Side-chain replacements in a minibinder for a Bacillota cupin protein

The target was a cupin domain-containing protein from Bacillota.

Target sequence: MSSELFVKLKEVEGLYHRPDWYRPLAYGENIYMDTTYLLPGVELVMGSQKYLEGTERLERVIYTMTGTIEVTHANQTVVVNPHTAFIVPLEPTSPFVVKNNGPEVASYIVCYSPPPHPELNIQRREEMIARYRQNNRPVKSAEEMEQLIANPEEI

Starting binder sequence: MVYVYVDIDPRFYFDPEMDKLKDAFIDLMEELKRRLSPEEYAEVRDEAYAEFYRLYRRLAREVERRRRQ

Structure prediction before any mutation:
Amino acid sequence: MSSELFVKLKEVEGLYHRPDWYRPLAYGENIYMDTTYLLPGVELVMGSQKYLEGTERLERVIYTMTGTIEVTHANQTVVVNPHTAFIVPLEPTSPFVVKNNGPEVASYIVCYSPPPHPELNIQRREEMIARYRQNNRPVKSAEEMEQLIANPEEI
Amino acid sequence: MVYVYVDIDPRFYFDPEMDKLKDAFIDLMEELKRRLSPEEYAEVRDEAYAEFYRLYRRLAREVERRRRQ
Repeated sequence: MSSELFVKLKEVEGLYHRPDWYRPLAYGENIYMDTTYLLPGVELVMGSQKYLEGTERLERVIYTMTGTIEVTHANQTVVVNPHTAFIVPLEPTSPFVVKNNGPEVASYIVCYSPPPHPELNIQRREEMIARYRQNNRPVKSAEEMEQLIANPEEI
Repeated sequence: MVYVYVDIDPRFYFDPEMDKLKDAFIDLMEELKRRLSPEEYAEVRDEAYAEFYRLYRRLAREVERRRRQ
């Protein structure tokens, strides 16, 4: 259950989950939403659920906002410019490999259904931030996130 | 500069033992990516992720069992 009905993106803290940063936005009963930020060179592999066998069987819908990403699925690569939607289904036939080959931070909205955090008993953004701090995970203020987005560091 | 992401079981999102295993797998995959051609890496990647998740699930169950004792 969400504790906030309206969330302004640029006021949200960033949380680090190697290798990307994200800003949690909405904690619904059936849908979770965040924004994800891929620094230059970052590659993600999504949708290997057929090998997970149930504990993380969830659908993801992605809507791109900034930057350009390359999405590879079934040995085909598509260049995805901003304002494009795609689905990583529950049981994809092959993984989705998402890569930021560009010089800027690429970002997208991601929605998960069902929410991925039921076992964490986290129902609000503030609770996730507290858990990050308790576990010595990196957290950036909203302003620090805007600085990162504008001036990504090469790693 | 290559970063590899791994979906994990949310129950162990903050578990330090499972976190170490995830980081070790990511380190391995990044090293393989540096050493193999793109075609070879793509083949190894799919197989390695499948095996990692199989082992991850087994280890996650064992960690849960020990914590319940």

Binding was never measured; all structures and effects described here were predicted computationally.

Variant 1 was I8V+Y13E. In the starting design, the first reference, binder Ile8 grazed target His17, while binder Tyr13 hydrogen-bonded to target His17, Tyr22 and Tyr132 and lay against Leu120. Predicted binding was unchanged. Val8 still grazed His17. Glu13 kept the Leu120 contact and a backbone hydrogen bond to target Arg137, and added a salt bridge to that arginine, perhaps offsetting the lost ring.

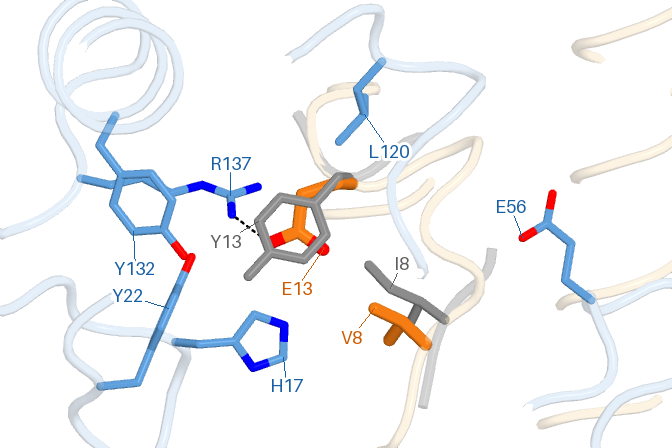
Y13E and I8V near target His17, Tyr22, Tyr132 and Arg137, with old side chains gray, new ones orange and target residues blue. In every panel, a dashed line is a polar contact in that particular model; the text goes by what most predictions agree on, which may be fewer bonds.

Variant 2 was K33R+D46G. Binder Lys33 formed a salt bridge with target Glu43, close to the like charge of Lys99, and binder Asp46 rested on target Pro95. The predicted effect was neutral. Arg33 reproduced both charge interactions, while Gly46 had no lasting contact, suggesting that the Pro95 contact mattered little.

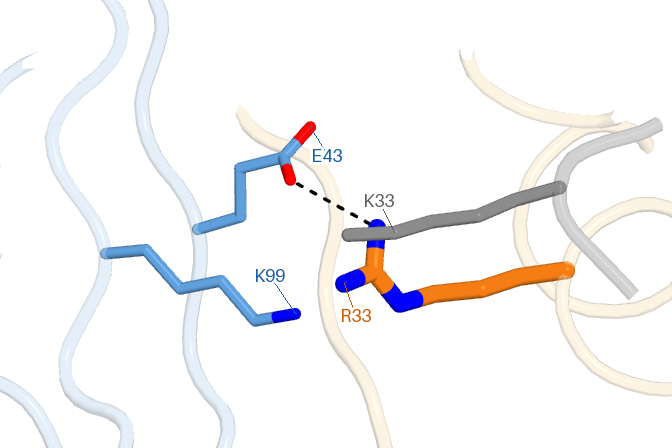
K33R beside target Glu43 and Lys99.

Variant 3 was Y13E alone, removing the binder tyrosine that bonded to target His17, Tyr22 and Tyr132. It was level with the reference by the score. Glu13 again paired with target Arg137 and touched Leu120, so the tyrosine's side-chain hydrogen bonds appeared replaceable.

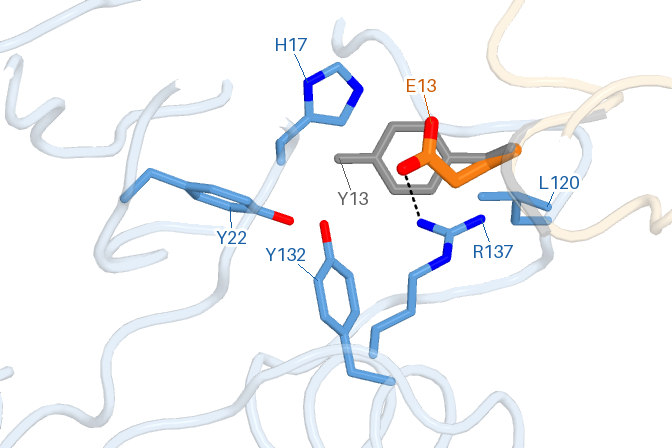
Y13E among target His17, Tyr22, Leu120, Tyr132 and Arg137.

Variant 4 was Y3H+Y13L. Binder Tyr3 lay on target Pro19 and Val42, with a backbone bond to Glu43, and binder Tyr13 supplied the hydrogen bonds described above. No change in binding was predicted. His3 lost only the Pro19 contact. Leu13 settled against target Leu120 and Met128, suggesting that nonpolar packing could also serve at this site.

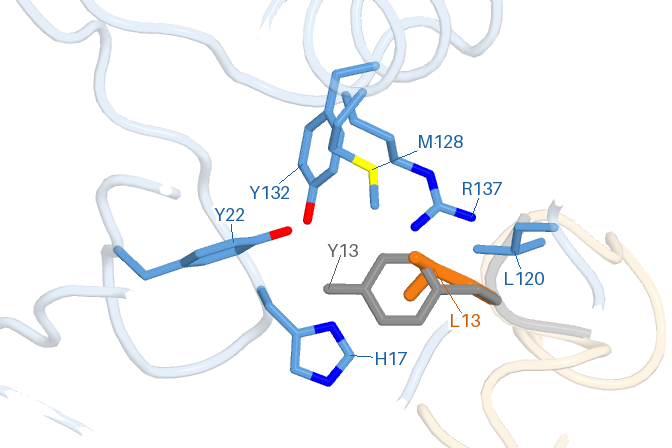
Y13L with target Leu120, Met128 and Tyr132.

Variant 5 was K22R+D27E. In the binder's first helix, Lys22 hydrogen-bonded to target His17 and Asp27 formed a salt bridge with target Arg18. Predicted binding stayed the same. Arg22 bonded to the backbone of both target residues, whereas Glu27 only brushed Arg18. Binder Asp23 and Glu30 also paired with that arginine, which may have cushioned the loss.

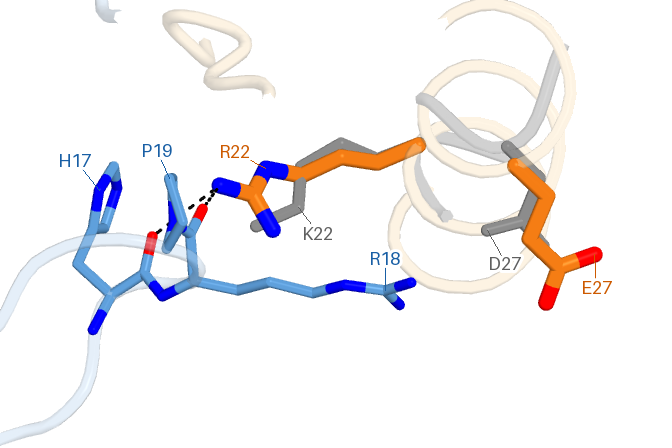
K22R and D27E near target His17, Arg18 and Pro19.

Variant 6 was D7Q+E30W. Binder Asp7, in the strand, formed a salt bridge with target Arg60, and binder Glu30 did so with target Arg18. Predicted binding was reduced. No reliable pose emerged, so the new contacts were unknown. Removing acidic partners from both arginines was a plausible cause, as was the bulk of tryptophan, but the replacements could not be separated.

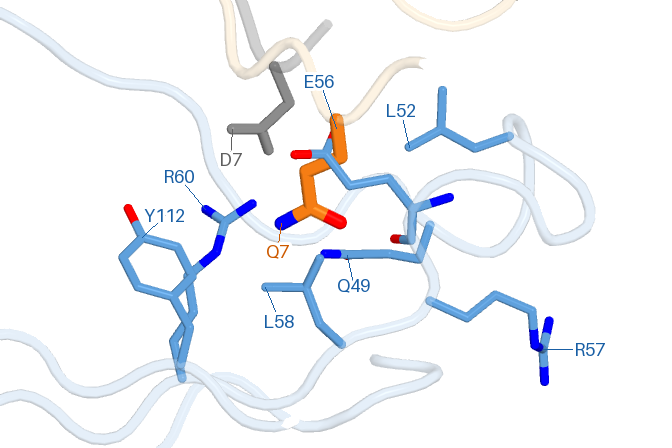
D7Q laid onto the earlier design's pose, near target Gln49, Arg60 and Tyr112.

Variant 7 was Y3R+D19Q. Binder Tyr3 covered target Pro19 and Val42, and binder Asp19 paired with target Arg137. By the score, the variant matched the reference. Arg3 kept the old contacts, reached target Leu39 and Ile155, and bonded to the backbone of Pro40 and Glu153. Gln19 hardly met Arg137, so gains and losses may have cancelled.

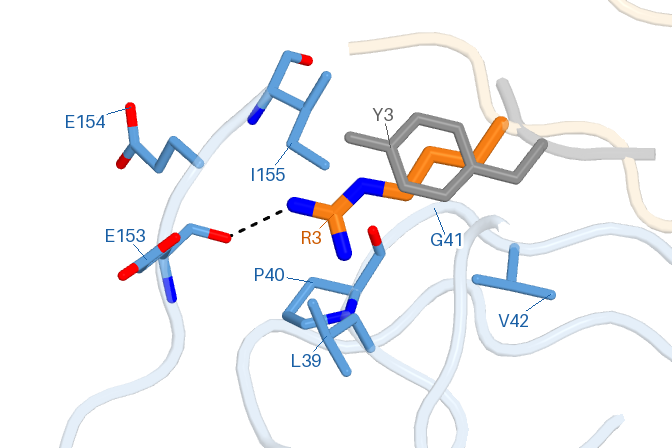
Y3R with target Leu39, Pro40, Val42, Glu153 and Ile155.

Variant 8 was V2T+D19E. Binder Val2 skimmed target Gly41, and binder Asp19 held its salt bridge to target Arg137. The pair had no net predicted effect. Thr2 remained peripheral, and Glu19 only grazed target His17 and Arg137. As in variant 7, this salt bridge seemed dispensable.

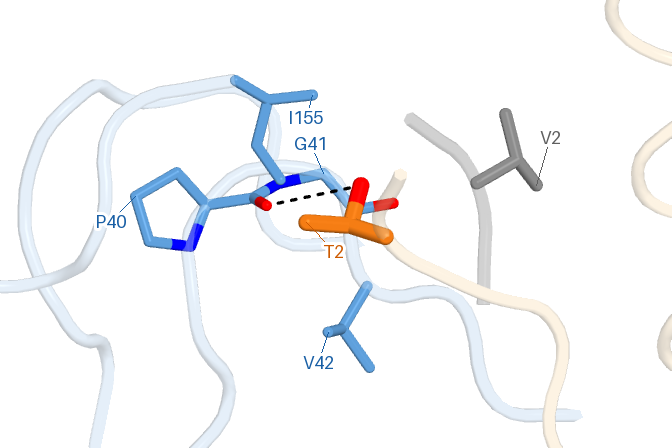
V2T near target Pro40, Gly41 and Val42.

Variant 9 was F14M+K22R. Binder Phe14 nestled among target Leu120, Met128, Arg131, Tyr132, Asn135 and Arg137, and binder Lys22 bonded to target His17. Predicted binding was again unchanged. Met14 retained Met128, Arg131 and Tyr132, while Arg22 lay on His17 and bonded to the backbone of target Arg18. A flexible nonpolar chain apparently filled enough of the phenylalanine's site.

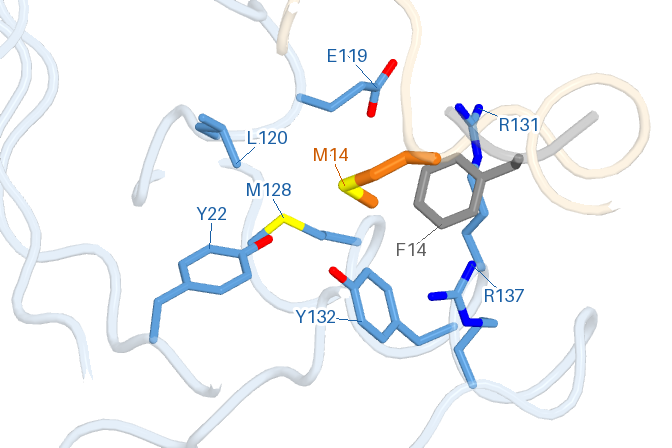
F14M among target Leu120, Met128, Arg131 and Tyr132.

Variant 10 was V2A+D23E. Binder Val2 made glancing contact with target Gly41, and binder Asp23 formed a salt bridge with target Arg18. The result was equivalent by the score. Ala2 had no persistent partner and Glu23 preserved the bridge, so either length of acid seemed acceptable there.

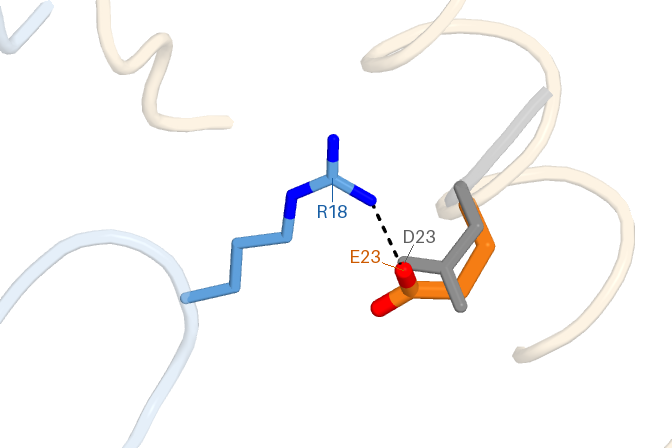
D23E beside target Arg18.

Variant 11 was Y13M+I26A. Binder Tyr13 bonded to target His17, Tyr22 and Tyr132, and binder Ile26 leaned on target Arg18. Predicted binding was improved, and this became the reference. Met13 packed against target His17, Leu120, Met128 and Tyr132, keeping the backbone bond to Arg137, and Ala26 still touched Arg18. Binder Pro10 gained target Leu120, though binder Tyr3 lost its backbone bond to target Glu43. Methionine may have fitted this largely nonpolar pocket better, but the smaller residue at 26 could also have been responsible.

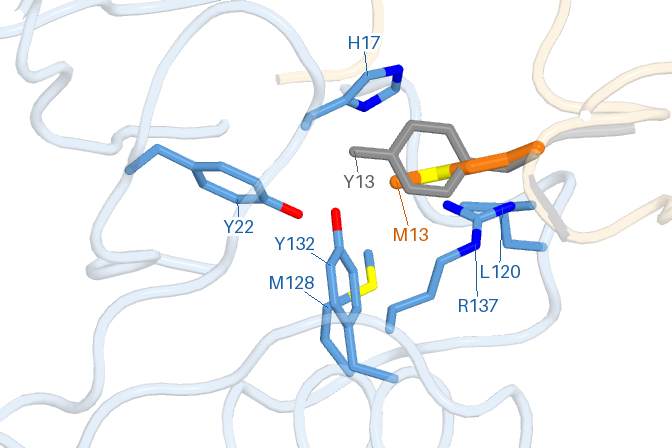
Y13M with target His17, Leu120, Met128 and Tyr132.

Variant 12 was D46Y. In the new reference, binder Asp46, in the second helix, had no consistent target contact. The predicted effect was negative, and the complex could not be modelled with confidence. Since glycine had been tolerated here, the large ring may have lacked room, though no contacts were available to confirm this.

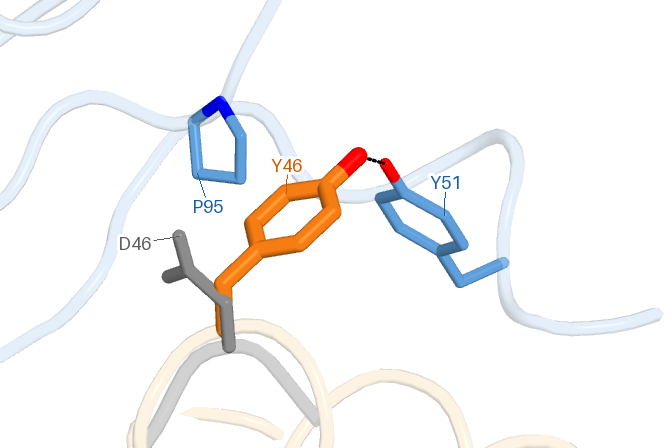
D46Y near target Tyr51 and Pro95.

Variant 13 was D23K, at the binder aspartate paired with target Arg18. It was greatly inferior by the score, and no trustworthy pose was found. Glutamate had been accepted here, whereas lysine reversed the charge, so repulsion from Arg18 was the likely reason.

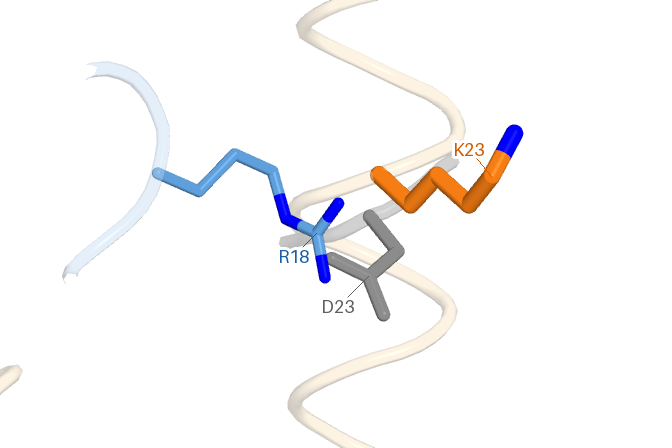
D23K beside target Arg18.

Variant 14 was Y5G+D23N. Binder Tyr5, in the strand, rested on target Leu44, and binder Asp23 still paired with target Arg18. The predicted effect was positive, and both replacements entered the reference. The pose shifted: Gly5 made backbone hydrogen bonds with target Glu43 and Val45, and binder Tyr3, Val4 and Asp7 gained backbone bonds to target Glu43, Arg18 and Val45, respectively. Asn23 only brushed Arg18, and binder Pro10 and Met13 left target Leu120. Removing the ring may have let the strands pair more closely, although neither replacement was tested alone. Unlike lysine, a neutral residue at 23 was tolerated in this combination.

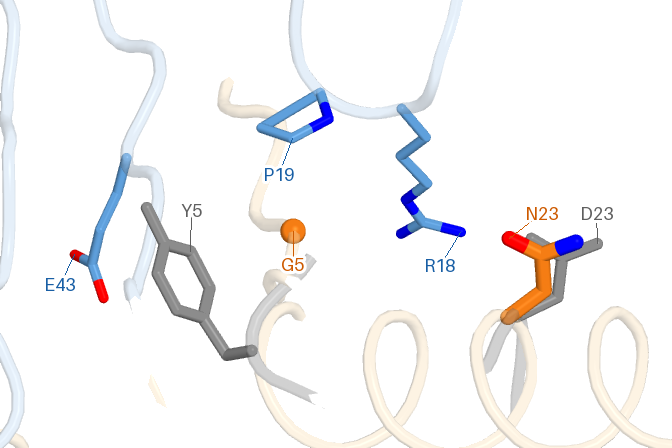
Y5G and D23N near target Arg18, Pro19 and Glu43, with the old binder laid onto the new pose.

Variant 15 was E30S+R61E. Binder Glu30 formed a salt bridge with target Arg18, and binder Arg61 lightly touched target Glu53. Binding was predicted to be reduced. Ser30 offered Arg18 only a hydrogen bond, Glu61 made no stable contact, and binder Arg45 lost its salt bridge to target Glu43. Together with variant 6, this suggested a role for the charge at 30, although placing an acid near target Glu53 could also have hurt.

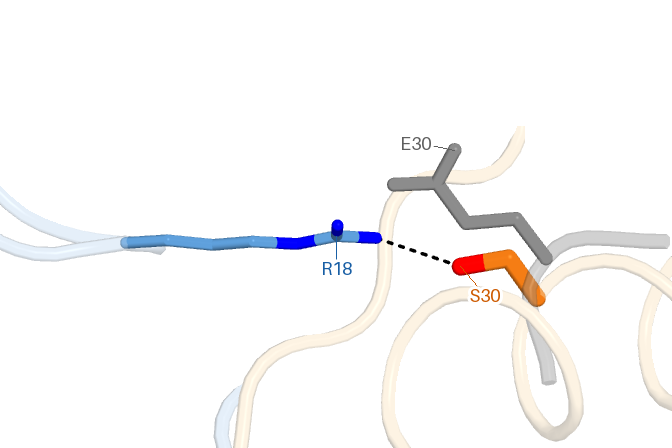
E30S beside target Arg18.

Variant 16 was Y3R. Binder Tyr3 now engaged target Glu43 through a backbone bond. Predicted binding did not change. Arg3 preserved that bond but sat near the like charge of target Arg18, without the wider contacts of variant 7. The position seemed to contribute mainly through its backbone.

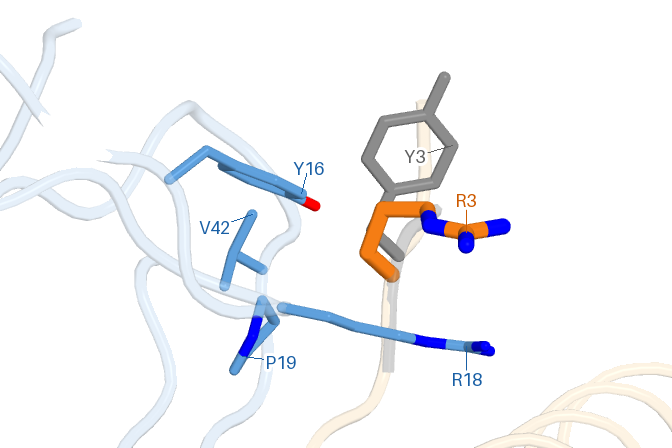
Y3R near target Tyr16, Arg18, Pro19 and Val42.

Variant 17 was Y53M. Binder Tyr53, in the second helix, lay on target Gly47 and Tyr51 and bonded to the Gly47 backbone. The variant was superior by the score and became the reference. Met53 merely grazed target Ser48, but binder Arg57 gained a hydrogen bond to that serine and binder Met13 regained target Leu120. Methionine's own contacts did not explain the gain; removing the rigid ring may have let other residues settle.

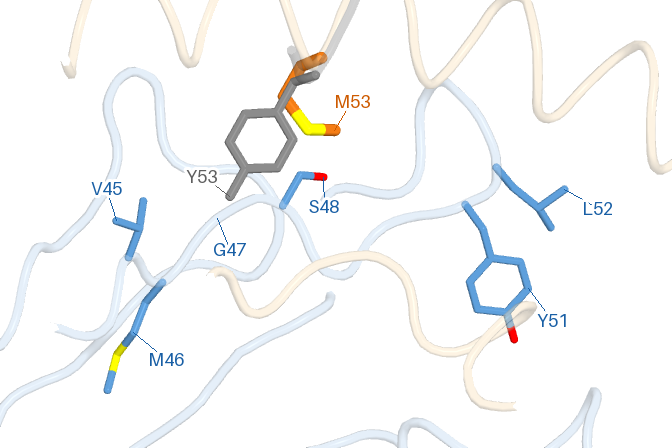
Y53M near target Gly47, Ser48 and Tyr51.

Variant 18 was M13E+Y49F. Binder Met13 packed against target Leu120, Met128 and Tyr132, while binder Tyr49 lay on target Gly47 and Pro95 and bonded to the Ser48 backbone. The predicted effect was neutral. Glu13 exchanged its packing for a salt bridge with target Arg137, and Phe49 lost the hydrogen bond but added target Val45. Each exchange may have been roughly even.

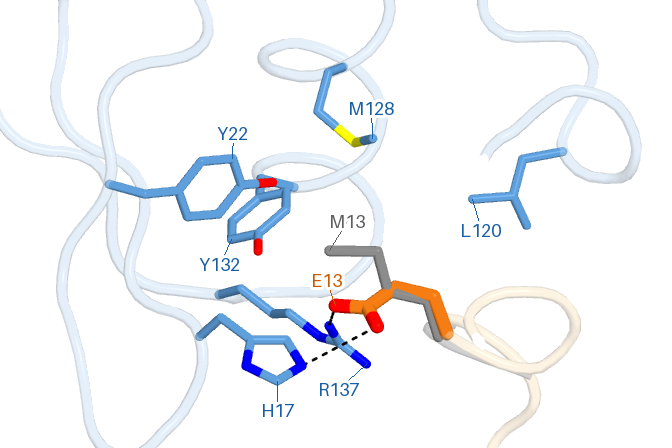
M13E with target Leu120, Met128, Tyr132 and Arg137.

The best design was variant 17, carrying Y5G+Y13M+D23N+I26A+Y53M. It was far superior to the start by the score, and its interface was predicted with confidence.

Final binder sequence: MVYVGVDIDPRFMFDPEMDKLKNAFADLMEELKRRLSPEEYAEVRDEAYAEFMRLYRRLAREVERRRRQ

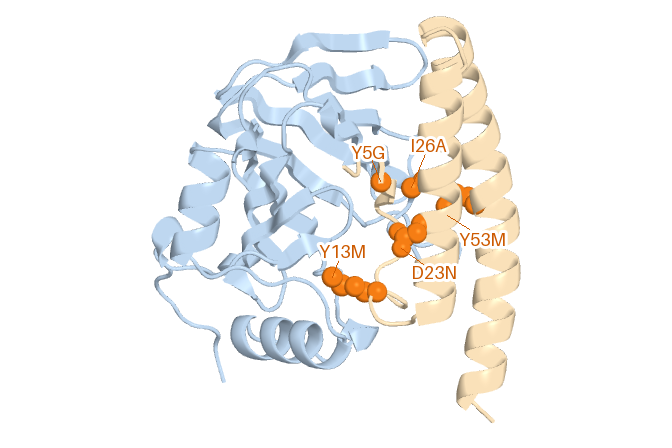
The final complex, with the target pale blue, the binder pale orange and side chains that differ from the start as orange spheres.

For this target, the predictions favored a binder strand pairing through its backbone at positions 3, 5 and 7 with target Glu43, Val45 and Gly47, with glycine at binder position 5 in the best pose. In the following loop, binder Met13 and Phe14 filled the pocket around target Leu120, Met128 and Tyr132. Glutamate paired with target Arg137 was a comparable option at 13, and methionine was tolerated at 14.

The favored charges complemented the target: binder Asp7 faced target Arg60, Asp27 and Glu30 faced Arg18, Lys33 and Arg45 faced Glu43, and Arg57 faced Glu91. An aromatic residue at binder position 49 covered target Gly47 and Pro95, while methionine was preferred to tyrosine at 53. The predictions argued most clearly against lysine at binder position 23 and tyrosine at 46. They also cautioned against removing the acids at 7 and 30, although that evidence came only from paired replacements.